User: What is the target, and where does the binder sit?

Expert: It is a VOC domain-containing protein from Sphingomonadales, possibly a single domain of it. The modelled site spans strands rich in aromatic and aliphatic residues, neighboring loops and a short helix.

User: The target sequence is: MQVKGISWVGVGTDAFQPTLDFFTTVLGLETKIVDPRGVAMLTVGDGQILELFGPGTGGRALTSPPVIAFEVDDVCAAHAELIAKGVEVIGDIGTWNGFEWLYFRGPDDHIYAVKKTPPPGWEETA

The starting binder, a nanobody, is: EVQLLESGGGLVQAGDSLRLSCAASGRTSVISIMGWFRQAPGKEREFVAAILWDGGGTYYADSVKGRFTISRDNAKNTVYLQMNSLKPEDTAIYYCAALVIPFFGAGQHEGAYSYWGQGTQVTVSS

Structure prediction before any mutation:
């Protein structure tokens, strides 16, 4: 596989609203999606995503430490390569709204991902 | 790895109740959401209900809201679907599924679920 960059980071926090406010007002990040139940997607740089998970959202516990997704062109090919190299994959390839991803475990026992981002415009169907 | 086993399906009359169970085993610490999906003959699989693995929240399809209840027994790593006021249109194979890290809005989309059970048949006769 060829890693093209980091395209998504998932961050868990017990302080959802103060952290969201800090990201938007102090760092000037723009929100793409905010769920008042405690999940937010923020745009970073050239369309990279920071996703913030508060308590009771399902993602909070699994994104501490933060989960980093590496952008690849072909998640299916990346899946096969990880298996061939003896990497522990977690579940199967996920798909949503043109996104594809695969979670795997690093040698530090933390969760990481490979991801493919769909072309711009995916937000309009979210 | 995670393994899911559904049970509790059967043949019932319209208006009856039925309770499905889904037992999760293996490395269940990677699960953030458990969901139920169903597939009627000749139709696409559809979302029924989901629950946060820690018990913090529930989601229901409009067609079952008010009739079905999803719940979890933390001690048994088991999720239940209590189905009341059953109708012939509820006839389907019911699948249990597990999701690793939720993407915003992804918990109702089958493509985001990483682990699947074998299914249990529910038949509602008039």
């Amino acid at each position: 596989m060829q890693v093209k960059g980091i395209s998504w980071v998932g961050v868990g926090t017990d302080a959802f609203q103060p952290t969201l406010d800090f990201f938007t007002t102090v760092l000037g990040l723009e929100t793409k999606i905010v769920d008042p139940r405690g999940v937010a997607m923020l745009t970073v740089g050239d369309g990279q995503i920071l996703e913030l998970f508060g308590p009771g959202t399902g993602g909070r516990a699994l994104t501490s430490p933060p989960v980093i997704a590496f952008e690849v062109d072909d998640v299916c090919a990346a899946h096969a390569e990880l298996i061939a190299k003896g990497v522990e994959v977690i579940g199967d390839i996920g798909t949503w709204n043109g996104f594809e991803w695969l979670y795997f475990r690093g040698p530090d026992d933390h969760i990481y991902a490979v991801k493919k981002t769909p072309p711009p415009g995916w937000e309009e169907t979210a | 790895e995670v393994q899911l086993l559904e049970s509790g399906g059967g043949l019932v009359q319209a208006g009856d109740s039925l309770r499905l169970s889904c037992a999760a085993s293996g490395r269940t610490s990677v699960i953030s959401i458990m969901g139920w999906f169903r597939q009627a003959p000749g139709k696409e699989r559809e979302f029924v209900a989901a629950i946060l693995w820690d018990g913090g929240g529930t989601y229901y399809a409009d067609s079952v809201k008010g009739r079905f209840t999803i719940s979890r027994d933390n001690a048994k790593n088991t999720v239940y679907l209590q189905m009341n006021s059953l109708k012939p249109e509820d006839t389907a194979i019911y699948y249990c599924a597990a999701l690793v890290i939720p993407f915003f809005g992804a918990g109702q989309h089958e493509g985001a679920y990483s682990y699947w059970g074998q299914g249990t048949q529910v038949t509602v006769s008039s």

How should I read the results?

Expert: All structures and outcomes here are model predictions, untested by experiment. Numbering is sequential along each chain, with no antibody scheme. Each round edits the binder and is compared with the baseline, the best design so far.

User: How would V30W, in CDR1, change engagement with the target?

Expert: It weakens predicted engagement. Valine rests on target I90; tryptophan also reaches target E88, R105 and I111. The bulky ring may fit poorly beside those charged residues.

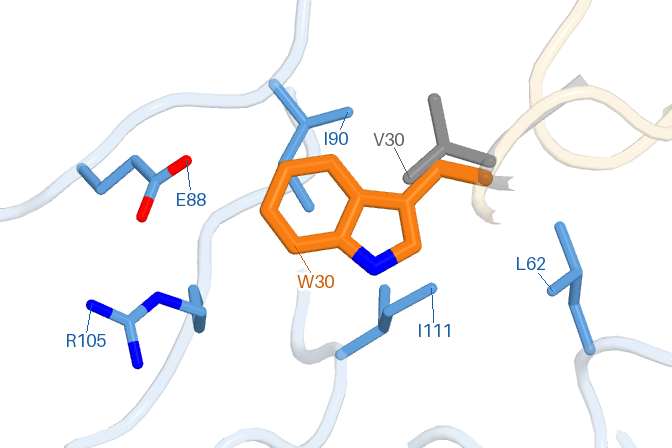
V30W near target E88, I90, R105 and I111, with the old side chain gray, the new one orange and target residues blue. Each close-up shows one of several predicted models, with close polar atoms joined by dashes; the text counts only contacts that most of the models share.

User: Does F104L, in CDR3, reduce affinity?

Expert: No, predicted affinity seems steady, so F104 stays. Leucine keeps the contacts with target I33, D35, V39 and M41 and the backbone hydrogen bond to target E51. An aromatic ring appears optional here.

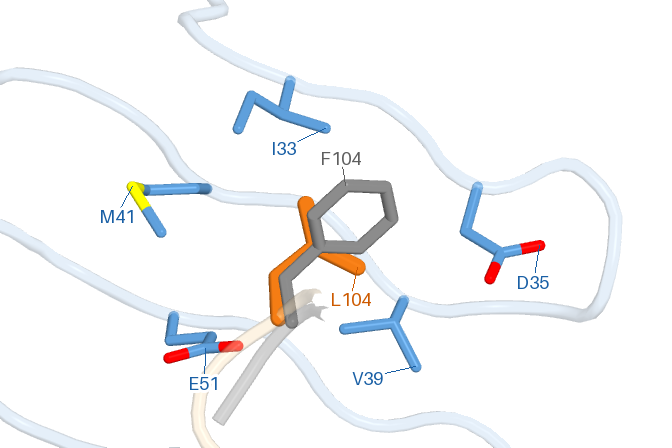
F104L with target I33, D35, V39, M41 and E51.

User: If the baseline acquires L52S and G57H in CDR2, which way would binding move?

Expert: Upward, the model predicts, and both edits carry forward. Leucine lies against target G56 and T57, whereas serine hydrogen-bonds to the G56 backbone. Histidine reaches target R37 and G56, where glycine had no lasting contact. Binder D54 also gains a hydrogen bond to the target G58 backbone. Polar groups may suit this exposed loop, but neither edit can be credited alone.

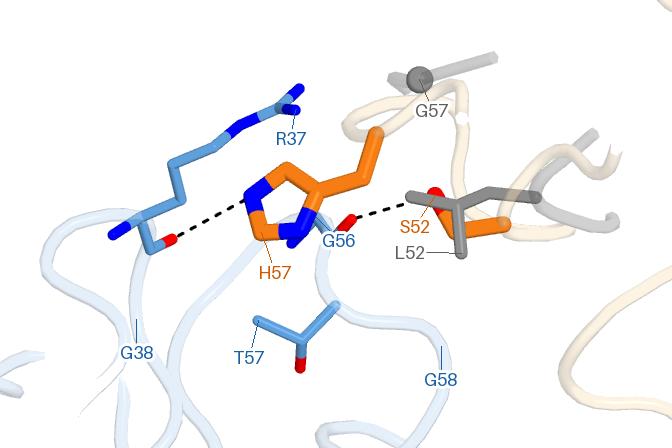
L52S and G57H near target R37, G56, T57 and G58.

User: How would G111E, in CDR3, affect engagement?

Expert: Predicted engagement weakens. The backbone pairing with target T95 survives, but another hydrogen bond to T95 goes, as does binder D54's bond to target G58. Glutamate adds no contact, and glycine's flexibility may suit this stretch.

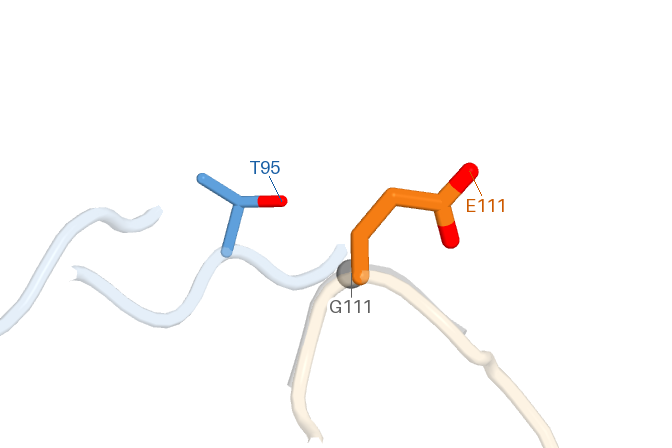
G111E beside target T95.

User: Does G105P, in CDR3, reduce affinity?

Expert: No, predicted affinity rises, and the edit joins the baseline. Glycine only grazes target W96, while proline settles against it. Binder P102 gains contact with target F53, though binder G111 gives up a hydrogen bond to target T95. Proline plausibly adds nonpolar surface while steadying the loop.

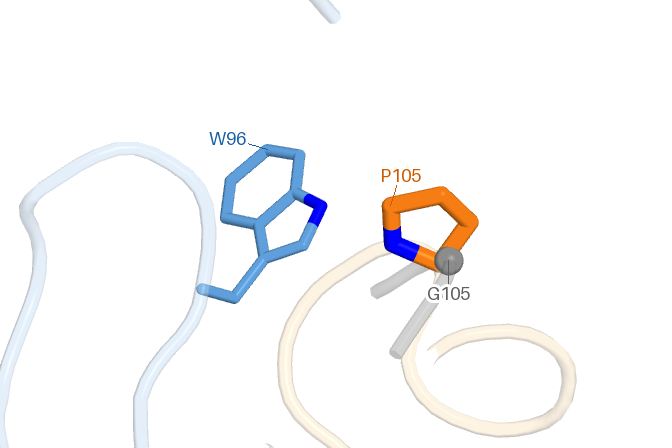
G105P beside target W96.

User: With L99P in CDR3, which way would binding move?

Expert: Sharply downward in the prediction, so L99 stays. Leucine has no persistent target contact, yet with proline the model cannot place the binder reliably. Proline may distort the backbone leading into the contact loop.

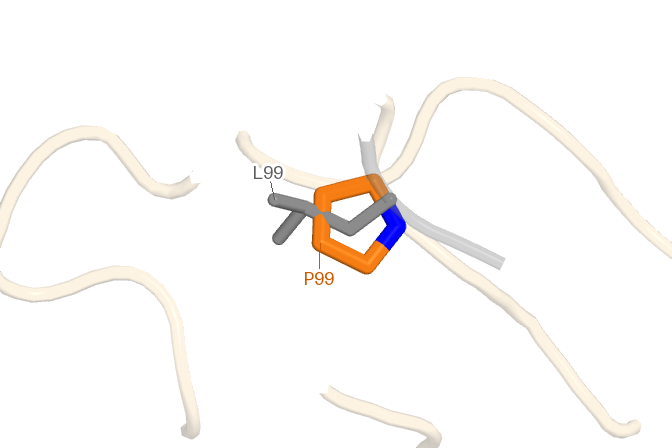
L99P, with no target residue close enough to draw.

User: What would I101L, in CDR3, do to engagement?

Expert: It weakens modelled engagement. Both side chains meet target L62, T63, V67 and Y103. Leucine picks up target W8 and G59 but loses target F53 and the backbone hydrogen bond to target Y103. This pocket seems sensitive to where the side chain branches.

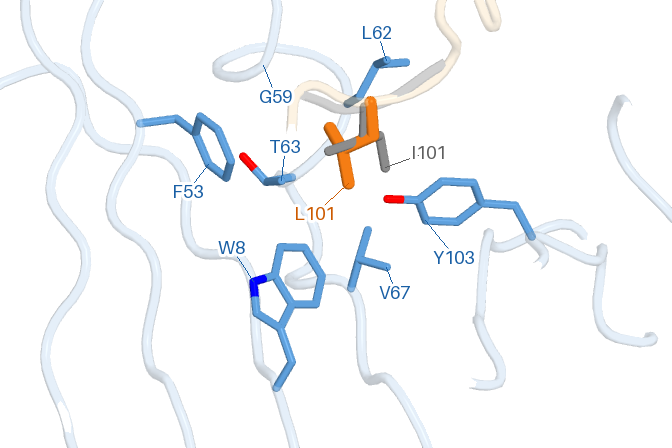
I101L among target W8, F53, L62, V67 and Y103.

User: Does Y115D, in CDR3, reduce affinity?

Expert: Yes, predicted affinity falls steeply. Tyrosine lies against target G91 and hydrogen-bonds to its backbone; with aspartate, no dependable binding arrangement emerges. A short, charged side chain probably cannot replace that ring and its reach.

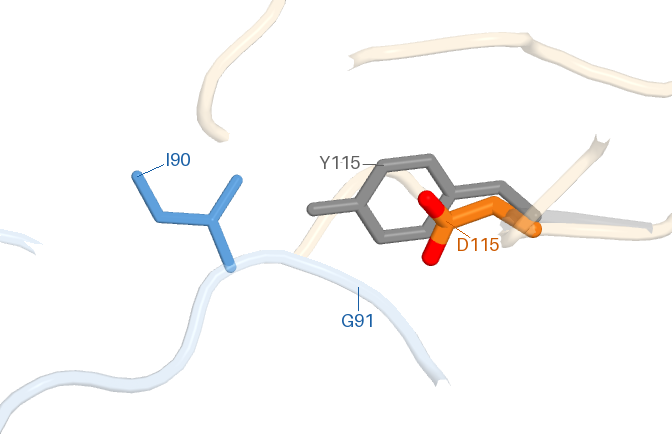
Y115D laid onto the earlier design's pose, near target I90 and G91.

User: If the baseline acquires G107L in CDR3, where would binding go?

Expert: Upward, by prediction, so L107 is kept. Neither residue holds a target contact. Elsewhere, binder P105 gains target M41 while binder F103 leaves target W8. Direct contacts do not explain the gain; leucine may influence the loop's shape.

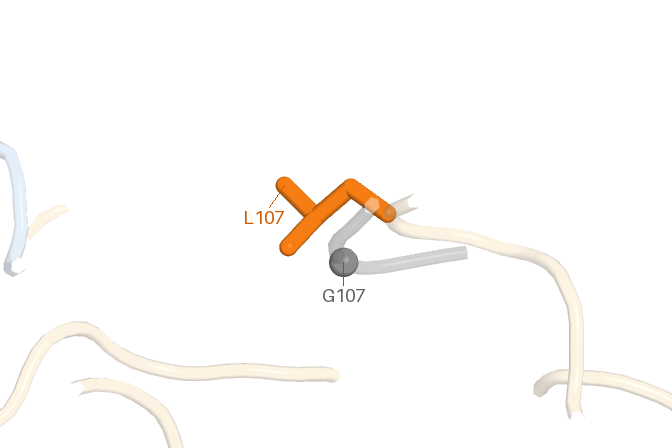
G107L, with no target residue close enough to draw.

User: How would A106I, in CDR3, change engagement?

Expert: It weakens predicted engagement. Alanine touches target W96, and isoleucine adds target W101. However, binder P105 loses target M41 and binder D54 loses its bond to target G58, suggesting that the bulk shifts the binder.

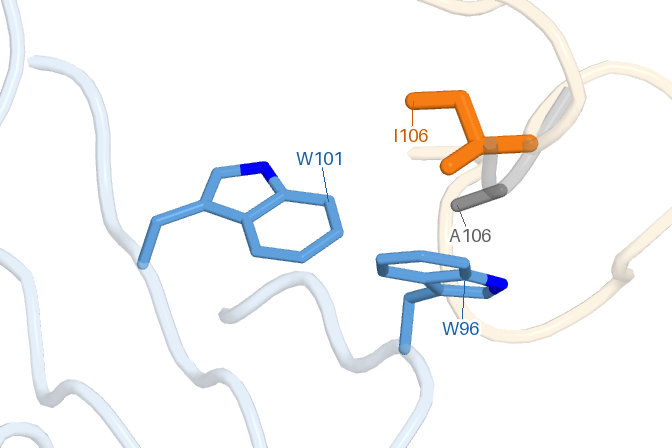
A106I beside target W96 and W101.

User: Does R27Q, in CDR1, reduce affinity?

Expert: No, computed affinity holds about level, and R27 stays. Arginine forms a salt bridge with target E88 but sits near the positive target R105; glutamine only brushes E88. Losing both attraction and repulsion may roughly cancel out.

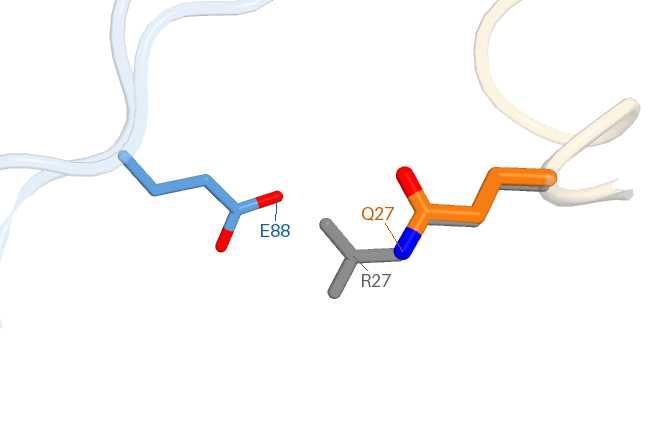
R27Q near target E88.

User: With D54N in CDR2 and H109Y in CDR3, which way would binding move?

Expert: Far downward, the model predicts. Aspartate touches target G56 and hydrogen-bonds to the target G58 backbone; asparagine merely skims target A61. Tyrosine contacts target T95 and W96 but lacks histidine's hydrogen bond to W96. Either lost bond could matter, and the edits cannot be separated.

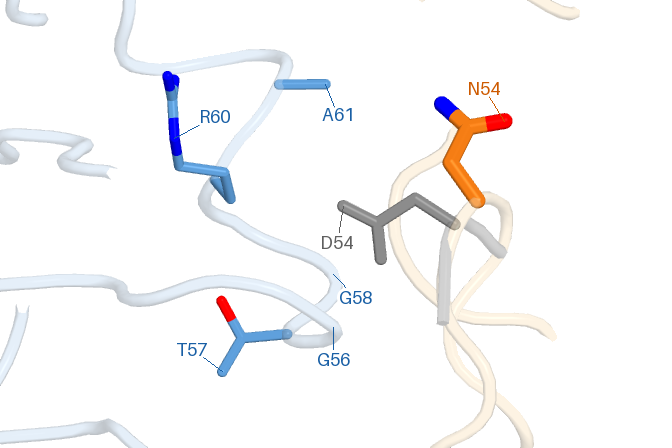
D54N near target G56, G58 and A61.

User: How would F103S and A106F, both in CDR3, change engagement?

Expert: Together they weaken predicted engagement. Binder F103 nestles among target M41, I49, W96, F99 and W101; serine trades all that for a hydrogen bond to target E51. The new F106 reaches target W101 as well as W96. Emptying a hydrophobic pocket is a plausible cost, though bulk at 106 may contribute.

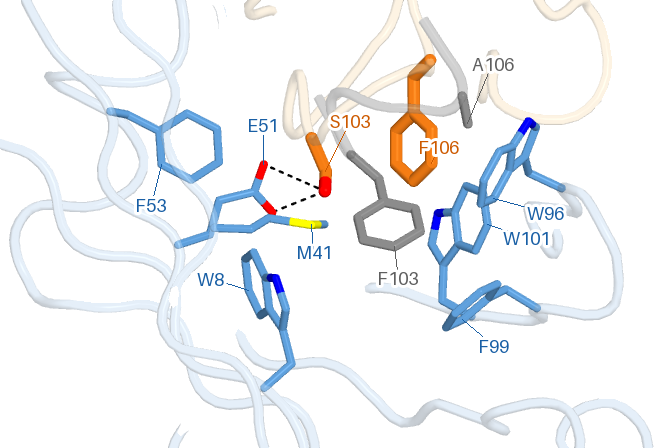
F103S and A106F near target M41, E51, W96, F99 and W101.

User: Does Y59F, in CDR2, reduce affinity?

Expert: No, predicted affinity seems steady, and Y59 remains. Either ring rests against target R37, so the hydroxyl appears dispensable in this baseline.

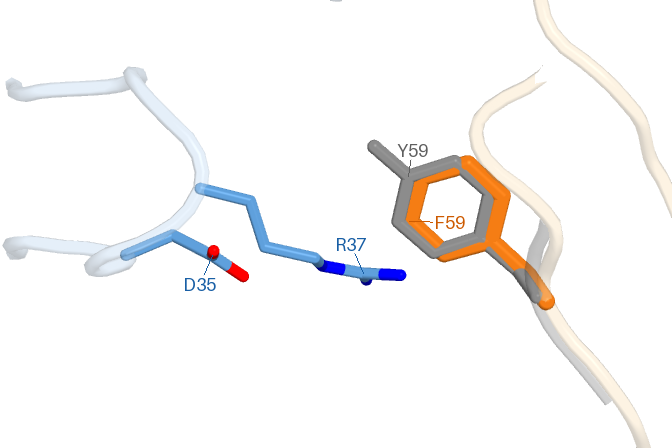
Y59F near target D35 and R37.

User: If the present baseline acquires I101L, which way would binding move?

Expert: Downward again in the prediction. Leucine once more gains target W8 while losing target F53 and the backbone bond to target Y103. Binder H57 also loses its hydrogen bond to target G56. The repeat supports a preference for isoleucine's shape.

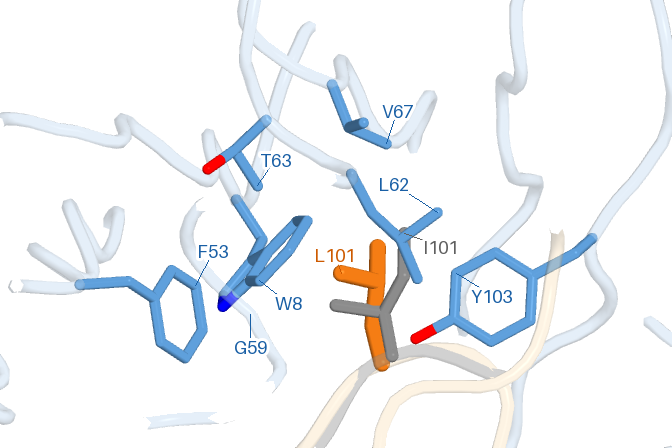
I101L among target W8, F53, L62, V67 and Y103.

User: What would A106E, in CDR3, do to engagement?

Expert: Modelled engagement weakens. Glutamate keeps alanine's contact with target W96 and adds a hydrogen bond to it, but binder P105 loses target M41 and binder H57 loses target T57. As with isoleucine, a larger side chain seems to unsettle other contacts.

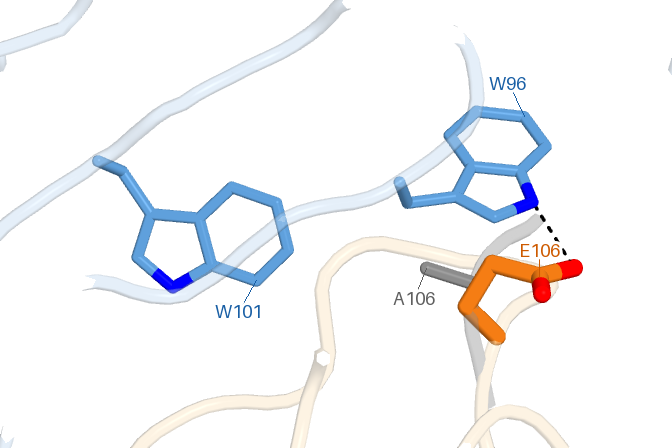
A106E beside target W96 and W101.

User: Do D54A in CDR2 and F103Y in CDR3 reduce affinity?

Expert: Yes, predicted affinity decreases. Alanine gives up aspartate's hold on target G56 and G58. Tyrosine keeps target M41 and W96 and gains W8, but loses I49, F99 and W101. Its hydroxyl may suit the pocket poorly, although either edit could be responsible.

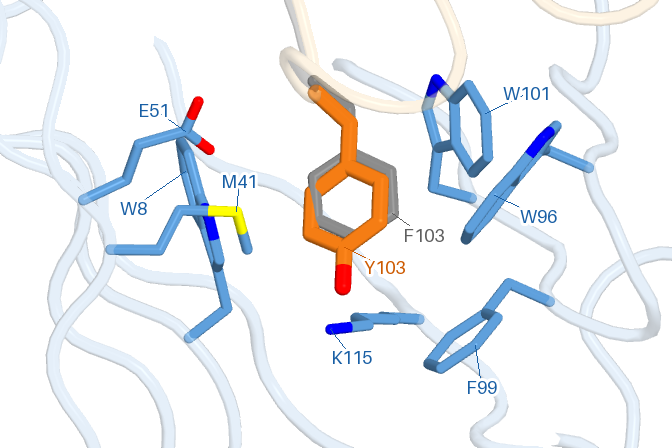
F103Y among target W8, M41, W96, F99 and W101.

User: With S52K in CDR2 and Y115F in CDR3, where would binding go?

Expert: Steeply downward, by prediction. Lysine touches target G56 without serine's hydrogen bond, and binder H57 loses its hold on target R37, G56 and T57. Phenylalanine meets target I90 and G91 but cannot make tyrosine's bond to the G91 backbone. Crowding in CDR2 and the missing hydroxyl are both possible causes.

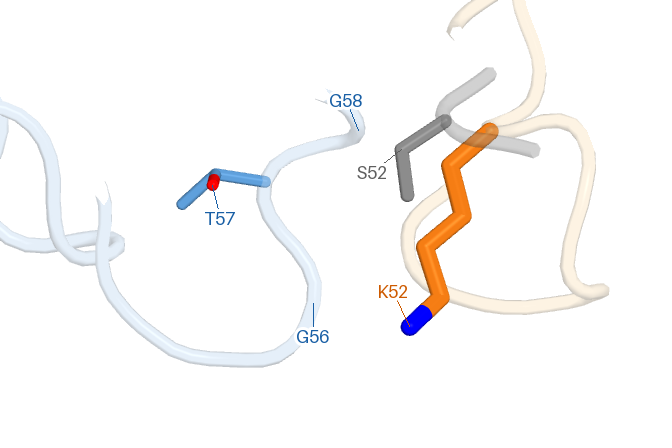
S52K near target G56, T57 and G58.

User: Which design is best overall?

Expert: The one carrying L52S, G57H, G105P and G107L. It is predicted to bind far better than the start, with a confidently modelled interface.

Its sequence is: EVQLLESGGGLVQAGDSLRLSCAASGRTSVISIMGWFRQAPGKEREFVAAISWDGGHTYYADSVKGRFTISRDNAKNTVYLQMNSLKPEDTAIYYCAALVIPFFPALQHEGAYSYWGQGTQVTVSS

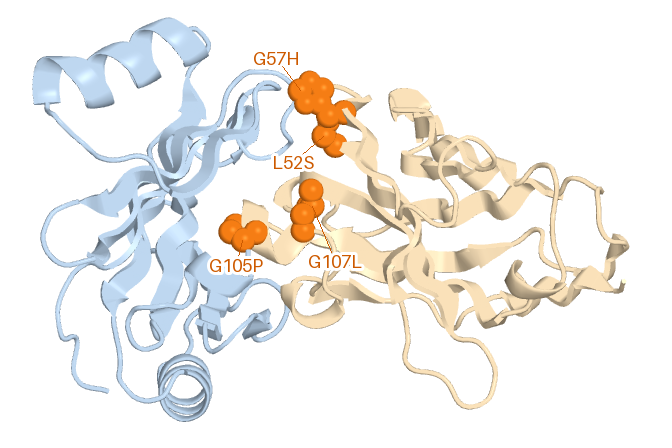
The final complex, with the target pale blue, the binder pale orange and the changed side chains as orange spheres.

User: What does this target want from a binder?

Expert: The predictions favor a hydrophobic CDR3 with a precise fit: isoleucine at 101 against target F53, L62 and V67, phenylalanine or leucine at 104, proline at 105 and a small alanine at 106 beside target W96. They also favor leucine at 107 and glycine at 111, and retaining L99 and Y115, whose hydroxyl reaches target G91. Binder F103 fills the pocket around target M41, W96 and F99, though it was changed only in paired edits.

Paired edits likewise point to polar S52, D54 and H57 in CDR2, bonding to the target backbone at G56 and G58, and to H109 beside target W96. Binder position 27 tolerates glutamine, and 59 phenylalanine.

The predictions argue against tryptophan at 30, proline at 99, leucine at 101, larger side chains at 106, glutamate at 111 and aspartate at 115. Added contacts alone are a poor guide, since several edits reach more of the target yet lower predicted binding.